# A minibinder against an HTH dtxR-type domain-containing protein

The target is an HTH dtxR-type domain-containing protein from the Terrabacteria group.

Target sequence: MIKLTPSQEDYLETIYLEAEKNGCAKVTDIAKLLDVKKASVTGALSSLCEKGLINYAPYAPITLTAEGEKEAKKILQRHEVMSVFLKNILHLSEDESTLNACRMEHIMTEEMFSRIKSFSAFIQDYCSKNQDFSRQIENLYK

Starting binder sequence: QFALVQNESDEVFVNRMPSYVRPAGNPELRKQVIKLLKDGSLDEIQDYLVRFLEENAGKITEEQRQIVKMMIMLVMRQQYLRAQQ

Predicted complex (target, then binder):
């Protein structure tokens, strides 16, 4: 299992999103988007490269490896899992759900996210088939 | 999910922006910034937030800085989601 710090997760996600948008990521853009110094960016890129997650070499564009892309997609999915749980299961407002999902996504284990995802799917399905239970949940949060 | 789903207006996303990213003491400038945040492309909004952090370094708290960094990430995620449609 590849273990990344929250900072490394932010770097990997940013590289992925920039590569999806522009074909590759640039040190200067990463530094601006994360509000960090270029030296910090180059250190993080070296670490991610050593972990086999990005292609990082002199005079070449910064891109993800297949494993890097897989890991970045997991990070993006964790945000969505948390947002769905907070919004659709806990019935928090759109703003509250989004901000808390952003704050929480880096501090939970993979097992926690897996359980939240499975629990959310189960409750949503059950509520779709049982209007009395769905009403009880709504009343619980009044 | 995100505030900028296809059937929601960008106004919901703009209302999430912290008040301190909008100028308070100049009504005309404040109106222009509100219009940018409401009507601007996601690229324009991202550029504004990045510039805000650059121009206000040392003038905002670390907590405020972290919230704006989070907003930049949300904009990037929203750009990605729109491109998937």
């Amino acid at each position: 299992m590849i273990k990344l710090t929250p900072s490394q997760e932010d770097y990997l996600e940013t590289i992925y999103l920039e590569a999806e948008k522009n074909g590759c990521a640039k040190v200067t853009d990463i530094a601006k988007l994360l509000d960090v110094k270029k030296a910090s960016v180059t250190g993080a890129l070296s670490s991610l490269c050593e972990k086999g997650l990005i292609n990082y070499a002199p005079y070449a564009p910064i891109t993800l490896t297949a494993e890097g892309e897989k890991e970045a997609k997991k990070i993006l999915q964790r945000h969505e899992v948390m947002s769905v749980f907070l919004k659709n299961i806990l019935h928090l407002s759109e703003d509250e759900s989004t901000l808390n999902a952003c704050r929480m996504e880096h501090i939970m284990t993979e097992e926690m996210f897996s359980r939240i995802k499975s629990f959310s799917a189960f409750i949503q399905d059950y509520c779709s088939k049982n209007q009395d239970f769905s009403r009880q949940i709504e009343n619980l949060y009044k | 999910q995100f505030a900028l789903v296809q059937n929601e207006s960008d106004e919901v996303f703009v209302n999430r922006m912290p008040s301190y990213v909008r100028p308070a003491g100049n009504p005309e400038l404040r109106k222009q910034v509100i219009k940018l945040l409401k009507d601007g492309s996601l690229d324009e909004i991202q550029d504004y937030l990045v510039r805000f952090l650059e121009e206000n370094a040392g003038k905002i708290t670390e907590e405020q800085r972290q919230i704006v960094k989070m907003m930049i990430m949300l904009v990037m995620r929203q750009q990605y989601l729109r491109a998937q449609q």

All structures and outcomes here come from computation, not experiment.

## Helix 4 and the neighbouring helix 3

Round 1 puts asparagine in place of both Leu74 and Arg77 on the binder's helix 4. Leu74 rests against target Thr98 and Cys102. Arg77 forms salt bridges with target Glu13 and Glu105, lies against Leu76 and His79, and hydrogen-bonds to that histidine.

The variant is predicted to bind far worse than the starting design, which remains the current lead. No reliable pose emerges. Asparagine is short, polar and neutral, so it probably supplies neither leucine's greasy surface nor arginine's reach and charge.

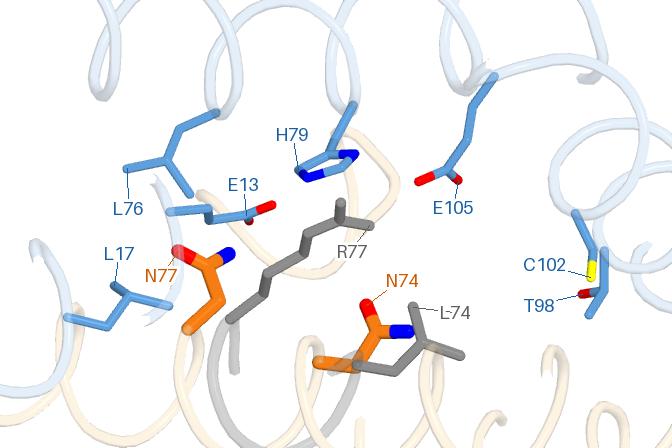
Asparagine in place of Leu74 and Arg77, with old side chains gray, new ones orange, and target residues, including Glu13, Thr98, Cys102 and Glu105, blue. These views use one predicted model apiece and draw its polar contacts as dashes; the description keeps to bonds found in a majority of the models.

Round 2 tries glutamate in place of Ala3, a loop residue that grazes target Glu94, and isoleucine in place of Leu53, which leans from helix 3 onto target Asp35. Predicted binding is far weaker, and the binder cannot be placed with confidence. The new acid might repel target Glu94, or the β-branched isoleucine might suit the helix poorly, but such modest contacts hardly explain so large a loss.

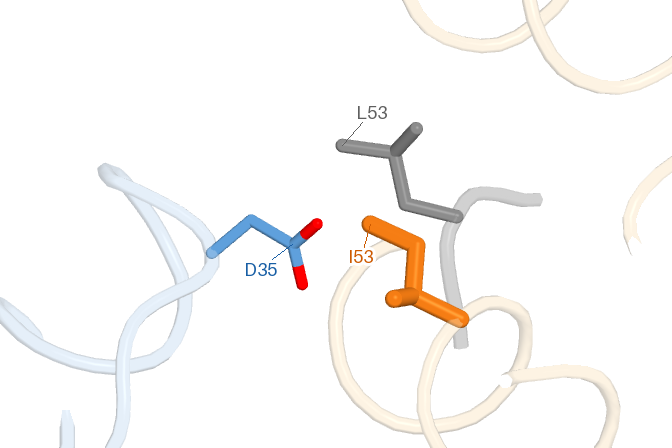
Isoleucine in place of Leu53 beside target Asp35, with the variant laid onto the earlier pose.

In round 3, helix 3 receives alanine in place of Val50, which sits against target Lys32, and leucine in place of Glu54, which only brushes that lysine. The pair scores far below the current lead, and its docking is uncertain. Losing both a little packing and a negative charge near the lysine is a plausible cause, though the two cannot be separated.

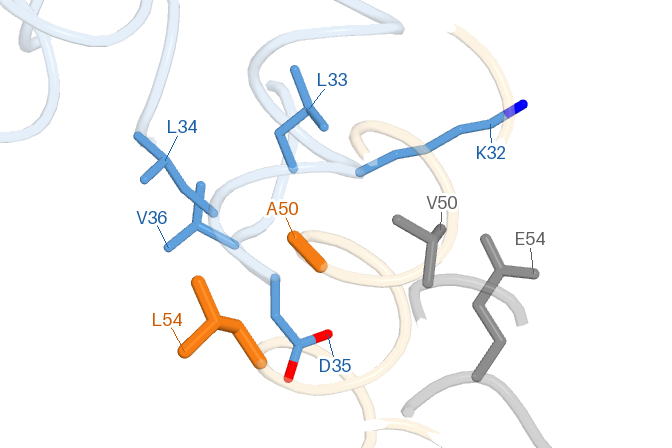
Alanine in place of Val50 and leucine in place of Glu54, overlaid on the earlier pose near target Lys32 through Val36.

Round 4 brings tryptophan in place of Lys69 and histidine in place of Arg77, the partner of target Glu13 and Glu105. From helix 4, Lys69 lies along target Leu34 and Asp35 and hydrogen-bonds to the Leu34 backbone. The combination is predicted to be severely damaging, with no dependable pose. Histidine, shorter and mostly neutral, is unlikely to hold both glutamates, and the rigid indole may not fit where lysine does.

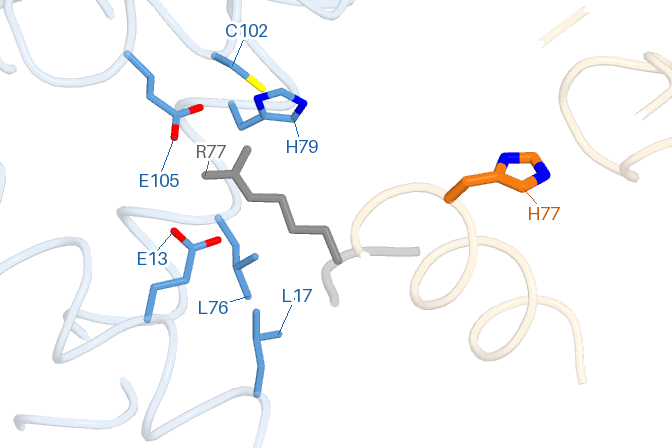
Histidine in place of Arg77, superimposed on the earlier pose near target Glu13, His79 and Glu105.

Round 5 puts alanine in place of Ser19, which sits on helix 1 without a persistent target contact, and lysine in place of Met73, which rests on target Glu13 from helix 4. This design is predicted to bind better and becomes the current lead, carrying both replacements forward.

Binder Lys73 forms salt bridges with target Asp10 and Glu105 and a hydrogen bond to His106. Binder Ala19 just reaches target Asp95, and binder Met76 gains contact with target Leu17. A cation probably suits this acidic patch better than methionine does, although alanine may also help by favoring the helix.

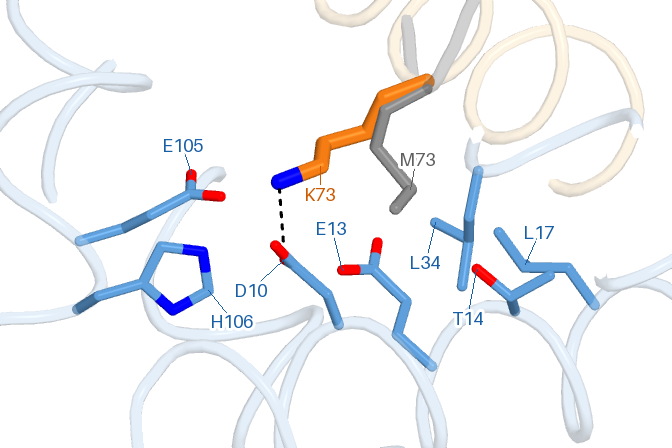
Lysine in place of Met73 among target Asp10, Glu13, Glu105 and His106.

## Around target Leu33, and the binder's loops

Round 6 introduces leucine in place of both Val5, a loop residue with no regular partner, and Gln46, which meets target Leu33 from helix 3. Predicted binding is about the same, so neither is kept. Binder Leu5 stays unengaged, while Leu46 still meets target Leu33, suggesting that this contact does not need the amide.

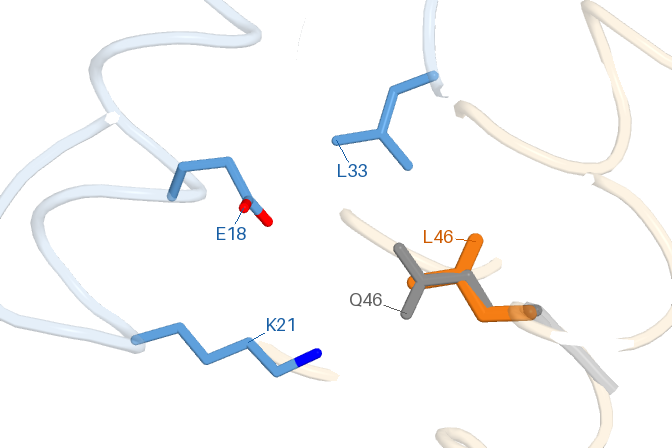
Leucine in place of Gln46 near target Glu18, Lys21 and Leu33.

Round 7 tests tyrosine in place of Leu53, next to target Asp35, and phenylalanine in place of Met76, which nestles from helix 4 against target Thr14, Leu17 and Leu33. The result scores far below the current lead and yields no trustworthy pose. Rigid rings may be hard to accommodate where aliphatic chains fit. Both variants at position 53 fare badly, but each has a companion replacement.

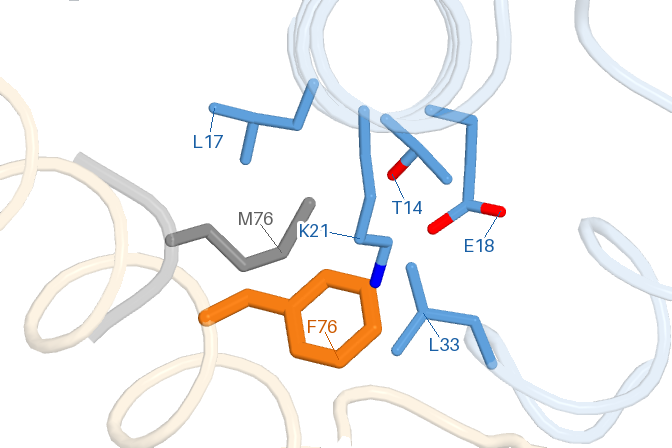
Phenylalanine in place of Met76 beside target Thr14, Leu17 and Leu33.

Round 8 alters two loop positions, with tyrosine in place of Phe2, which skims target Glu80, and lysine in place of Gly25, which has no lasting contact. The pair is predicted to be tolerated, without gain, and the current lead stands. Neither new side chain engages the target consistently, which probably explains the indifference.

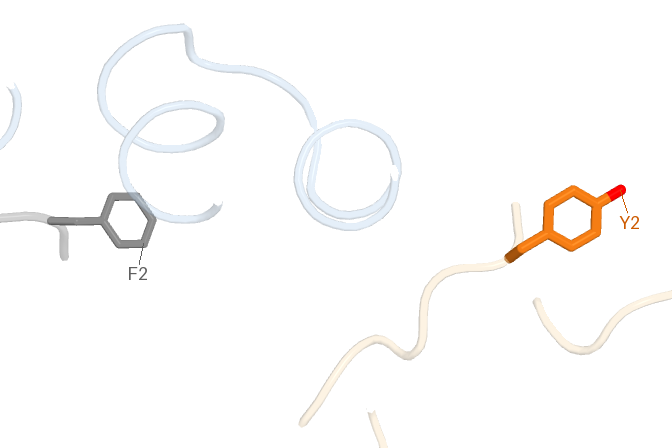
Tyrosine in place of Phe2, with the old binder laid onto the new pose and no target residue close enough to draw.

Round 9 repeats tyrosine in place of Phe2, now with threonine in place of Gln79, a helix 4 residue in marginal contact with target Lys21. The variant scores about level with the current lead and is set aside. Binder Tyr2 skims target Glu80, Thr79 finds no steady partner, and binder Tyr20 gains a hydrogen bond to target Thr98. Both replaced positions appear peripheral.

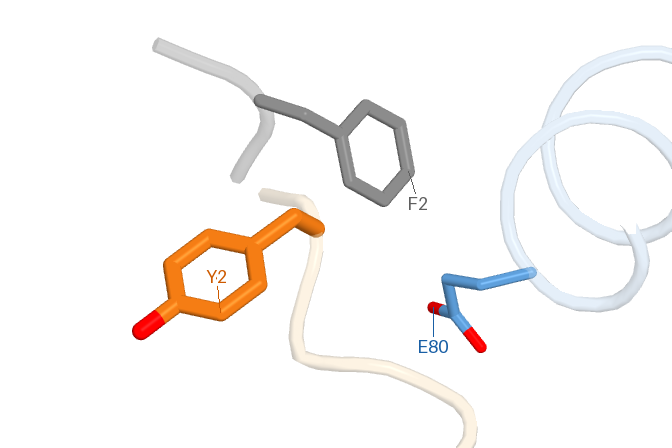
Tyrosine in place of Phe2 near target Glu80, with the old binder overlaid on the new pose.

## The target-facing side of helix 4

Round 10 puts serine in place of Lys73 and leucine in place of Arg77. Between them, the old residues form salt bridges to target Asp10, Glu13 and Glu105. Predicted binding becomes far weaker, and the complex has no well-defined arrangement. The likely reason is that the acidic cluster loses both cationic partners, and neither a small hydroxyl nor a hydrocarbon can stand in.

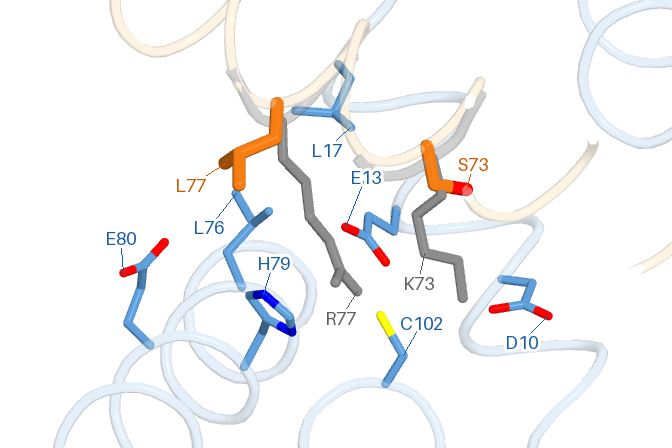
Serine in place of Lys73 and leucine in place of Arg77, laid onto the earlier pose near target Asp10, Glu13 and His79.

Round 11 combines aspartate in place of Lys69, the contact to target Leu34 and Asp35, with arginine in place of Tyr80. That tyrosine lies among target Tyr16, Leu17, Glu20 and Leu76 and hydrogen-bonds to Tyr16. The design is predicted to bind far worse, and its pose is unreliable. Aspartate may be repelled by target Asp35, while arginine may be a poor match for a largely nonpolar site.

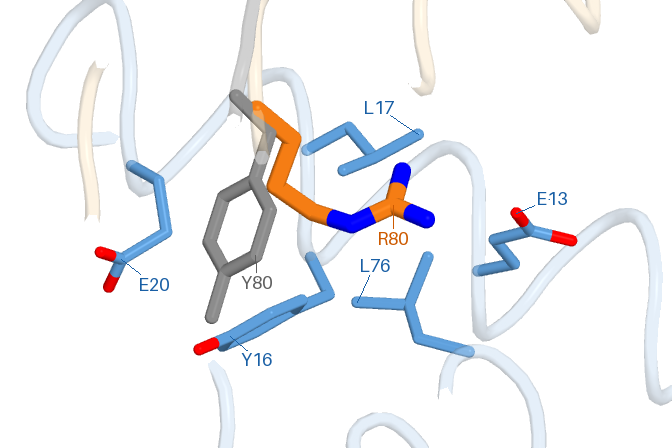
Arginine in place of Tyr80, overlaid on the earlier pose among target Tyr16, Leu17, Glu20 and Leu76.

Round 12 has serine in place of Ala3, which now makes no steady contact, and alanine in place of Arg77, which bridges target Glu13 and Glu105. It scores far below the current lead.

Here the pose can be read. Binder Ser3 remains unengaged, Ala77 merely grazes target Leu17, and binder Lys69 loses its packing against target Asp35. With position 3 off the interface, the missing arginine is the most likely cause, consistent with the other variants that remove it.

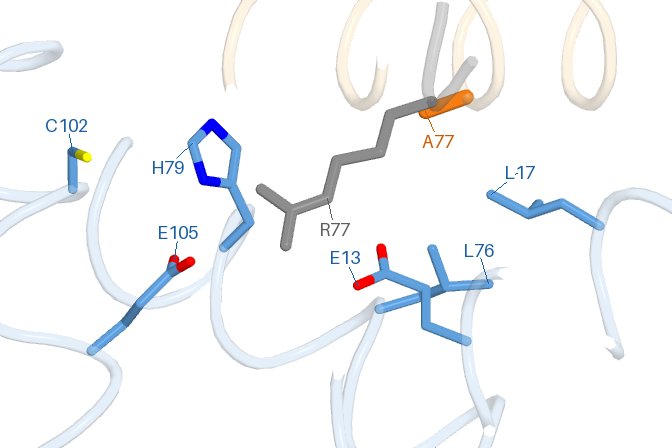
Alanine in place of Arg77, with target Glu13, Leu17, His79 and Glu105.

## Helix 1 alongside helices 3 and 4

Round 13 puts leucine in place of Tyr20, which lightly touches target Asp95 and Thr98 from helix 1, and isoleucine in place of Leu81, a helix 4 residue without a regular partner. The pair is predicted to be advantageous, and both replacements pass into the current lead.

Binder Leu20 settles against target Thr98, Leu99 and Cys102, while Ile81 stays off the target. Nearby, binder Asn15 now meets target Glu94, and binder Arg16 adds a salt bridge to target Glu80 and packing against Thr98. The smaller, nonpolar leucine probably lets helix 1 seat more snugly, though a contribution from Ile81 cannot be excluded.

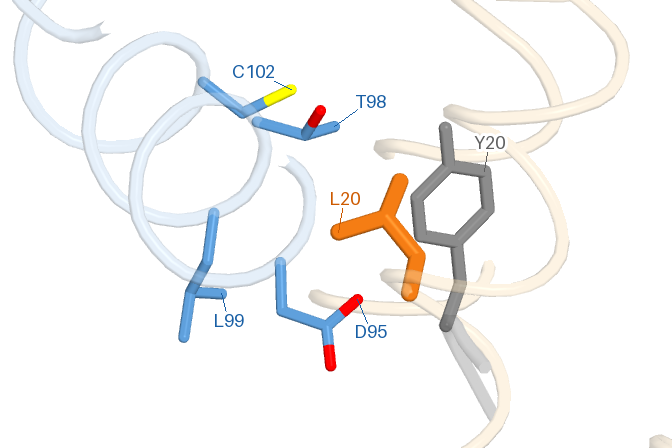
Leucine in place of Tyr20 beside target Asp95, Thr98, Leu99 and Cys102.

Round 14 tries tyrosine in place of Glu54, at the fringe of target Lys32, and isoleucine in place of Arg77, which still pairs with target Glu13 and Glu105 and lies against His79. This is predicted to be very damaging, leaving no credible pose. Isoleucine cannot form those salt bridges, which is the probable explanation, although the change at position 54 may add to the loss.

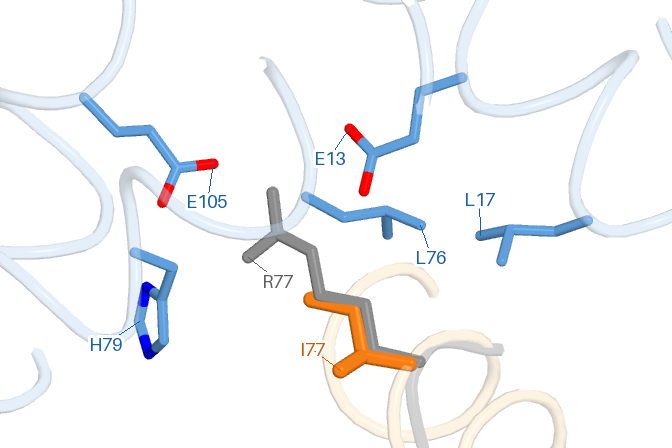
Isoleucine in place of Arg77, superimposed on the earlier pose near target Glu13, His79 and Glu105.

Round 15 introduces tryptophan in place of both Val50, now only brushing target Lys32 and Leu33, and Tyr80, among target Tyr16, Leu17, Glu20 and Leu76. Predicted binding is far weaker than for the current lead.

Yet binder Trp80 keeps the same partners, including the hydrogen bond, and Trp50 rests on target Lys32. Binder Arg65 and Arg77 even gain some packing, while Arg16 loses its salt bridge to target Glu94 and binder Gln46 loses target Leu33. The bulky rings may shift the binder, but the contacts do not account for the size of the drop.

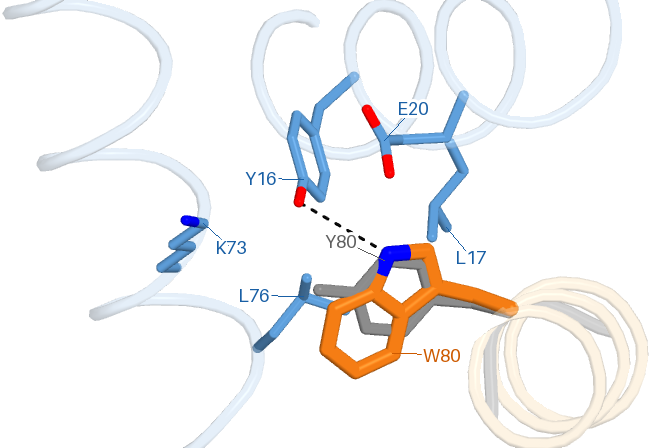
Tryptophan in place of Tyr80 among target Tyr16, Leu17, Glu20 and Leu76.

## The edges near target Glu94 and Asp35

Round 16 puts glycine in place of the unengaged Ala3 and arginine in place of Asn15, which sits against target Glu94. The variant scores about the same as the current lead and is not adopted. Binder Arg15 forms a salt bridge with that glutamate, but Arg16 loses its own, and the new charge lies near target Lys87. Gain and cost seem to cancel.

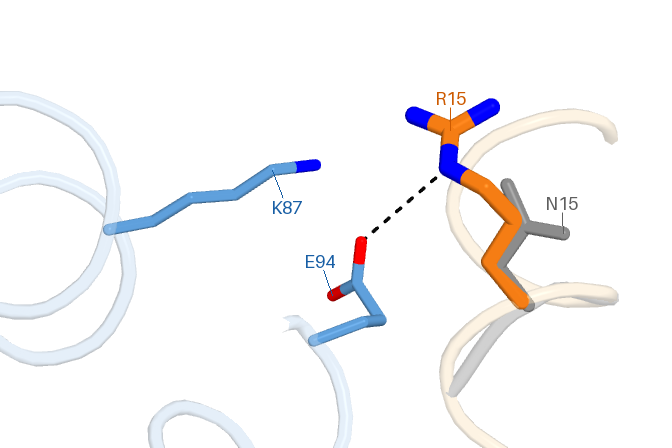
Arginine in place of Asn15 near target Lys87 and Glu94.

In round 17, the replacements are tyrosine in place of Phe2 and lysine in place of Ala57, both loop residues currently without a lasting contact. Predicted binding is essentially unchanged, as is the current lead. Binder Tyr2 stays free, and Lys57 only grazes target Asp35, probably too loosely to matter. Binder Ala19 gains contact with target Glu94 as Arg16 loses its salt bridge there.

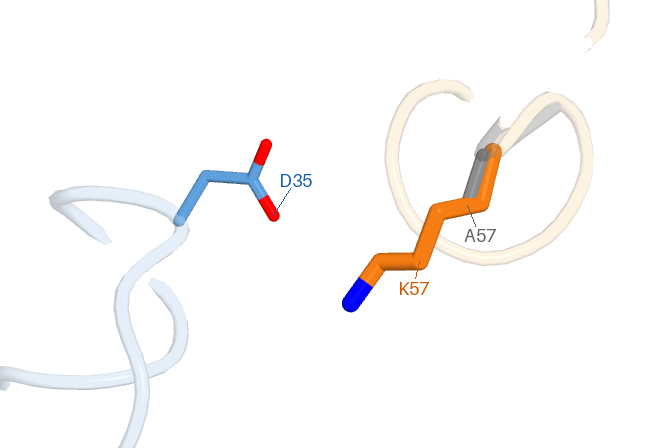
Lysine in place of Ala57 near target Asp35.

Round 18 pairs phenylalanine in place of Pro23, a helix 1 residue just touching target Leu99, with tyrosine in place of Lys69, which holds the target's Leu34 backbone and lies along Asp35. The design is predicted to bind worse and is dropped.

Binder Phe23 rests against target Asp95 and Leu99, and Tyr69 hydrogen-bonds to target Asp10 while lying against it and Leu34. However, the hydrogen bonds from binder positions 69 and 65 to the target backbone are gone, as is the salt bridge from binder Arg16 to target Glu94. The new contacts may not repay that lost backbone grip, though removing proline could also alter helix 1.

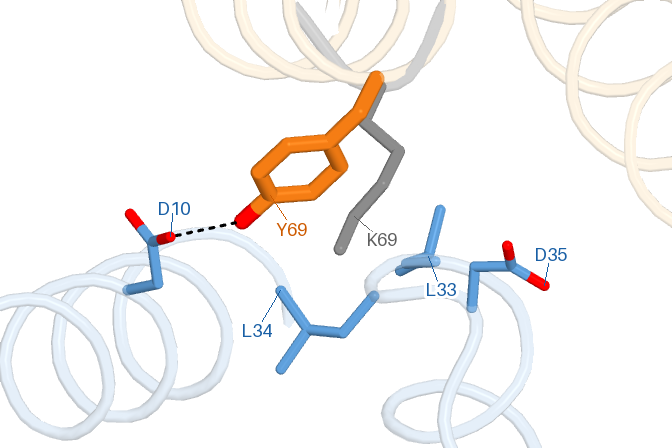
Tyrosine in place of Lys69 beside target Asp10, Leu33, Leu34 and Asp35.

## The whole interface

The best design is that of round 13, which carries Ala19, Leu20, Lys73 and Ile81 and is predicted to bind far better than the start.

Final binder sequence: QFALVQNESDEVFVNRMPALVRPAGNPELRKQVIKLLKDGSLDEIQDYLVRFLEENAGKITEEQRQIVKMMIKLVMRQQYIRAQQ

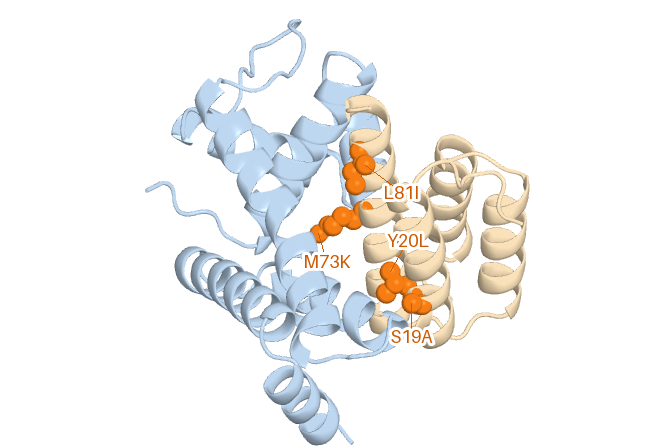
The final complex, with the target pale blue, the binder pale orange, and side chains that differ from the start as orange spheres.

The predictions favor long cations on helix 4 facing the target's acidic cluster. In the final model, binder Lys73 pairs with target Asp10, and binder Arg77 with target Glu13 and Glu105. Every variant lacking Arg77 scores far lower, although each carries a second replacement.

Around those charges, the predictions favor moderately sized packing residues: binder Leu20 against target Thr98, Leu99 and Cys102, flexible Met76 against target Thr14, Leu17 and Leu33, and aromatic Tyr80 beside target Tyr16. At one edge, binder Arg65 and Lys69 donate hydrogen bonds to the target backbone at Asp35 and Leu34, with binder Leu53 alongside. At the other, binder Arg16 pairs with target Glu80 and Glu94.

Judging from paired replacements, the things to avoid are neutral side chains at binder positions 73 and 77, an acid at 69, and added aromatic bulk at 50, 53, 69, 76 or 80. Changes to loop residues that scarcely reach the target bring no predicted gain.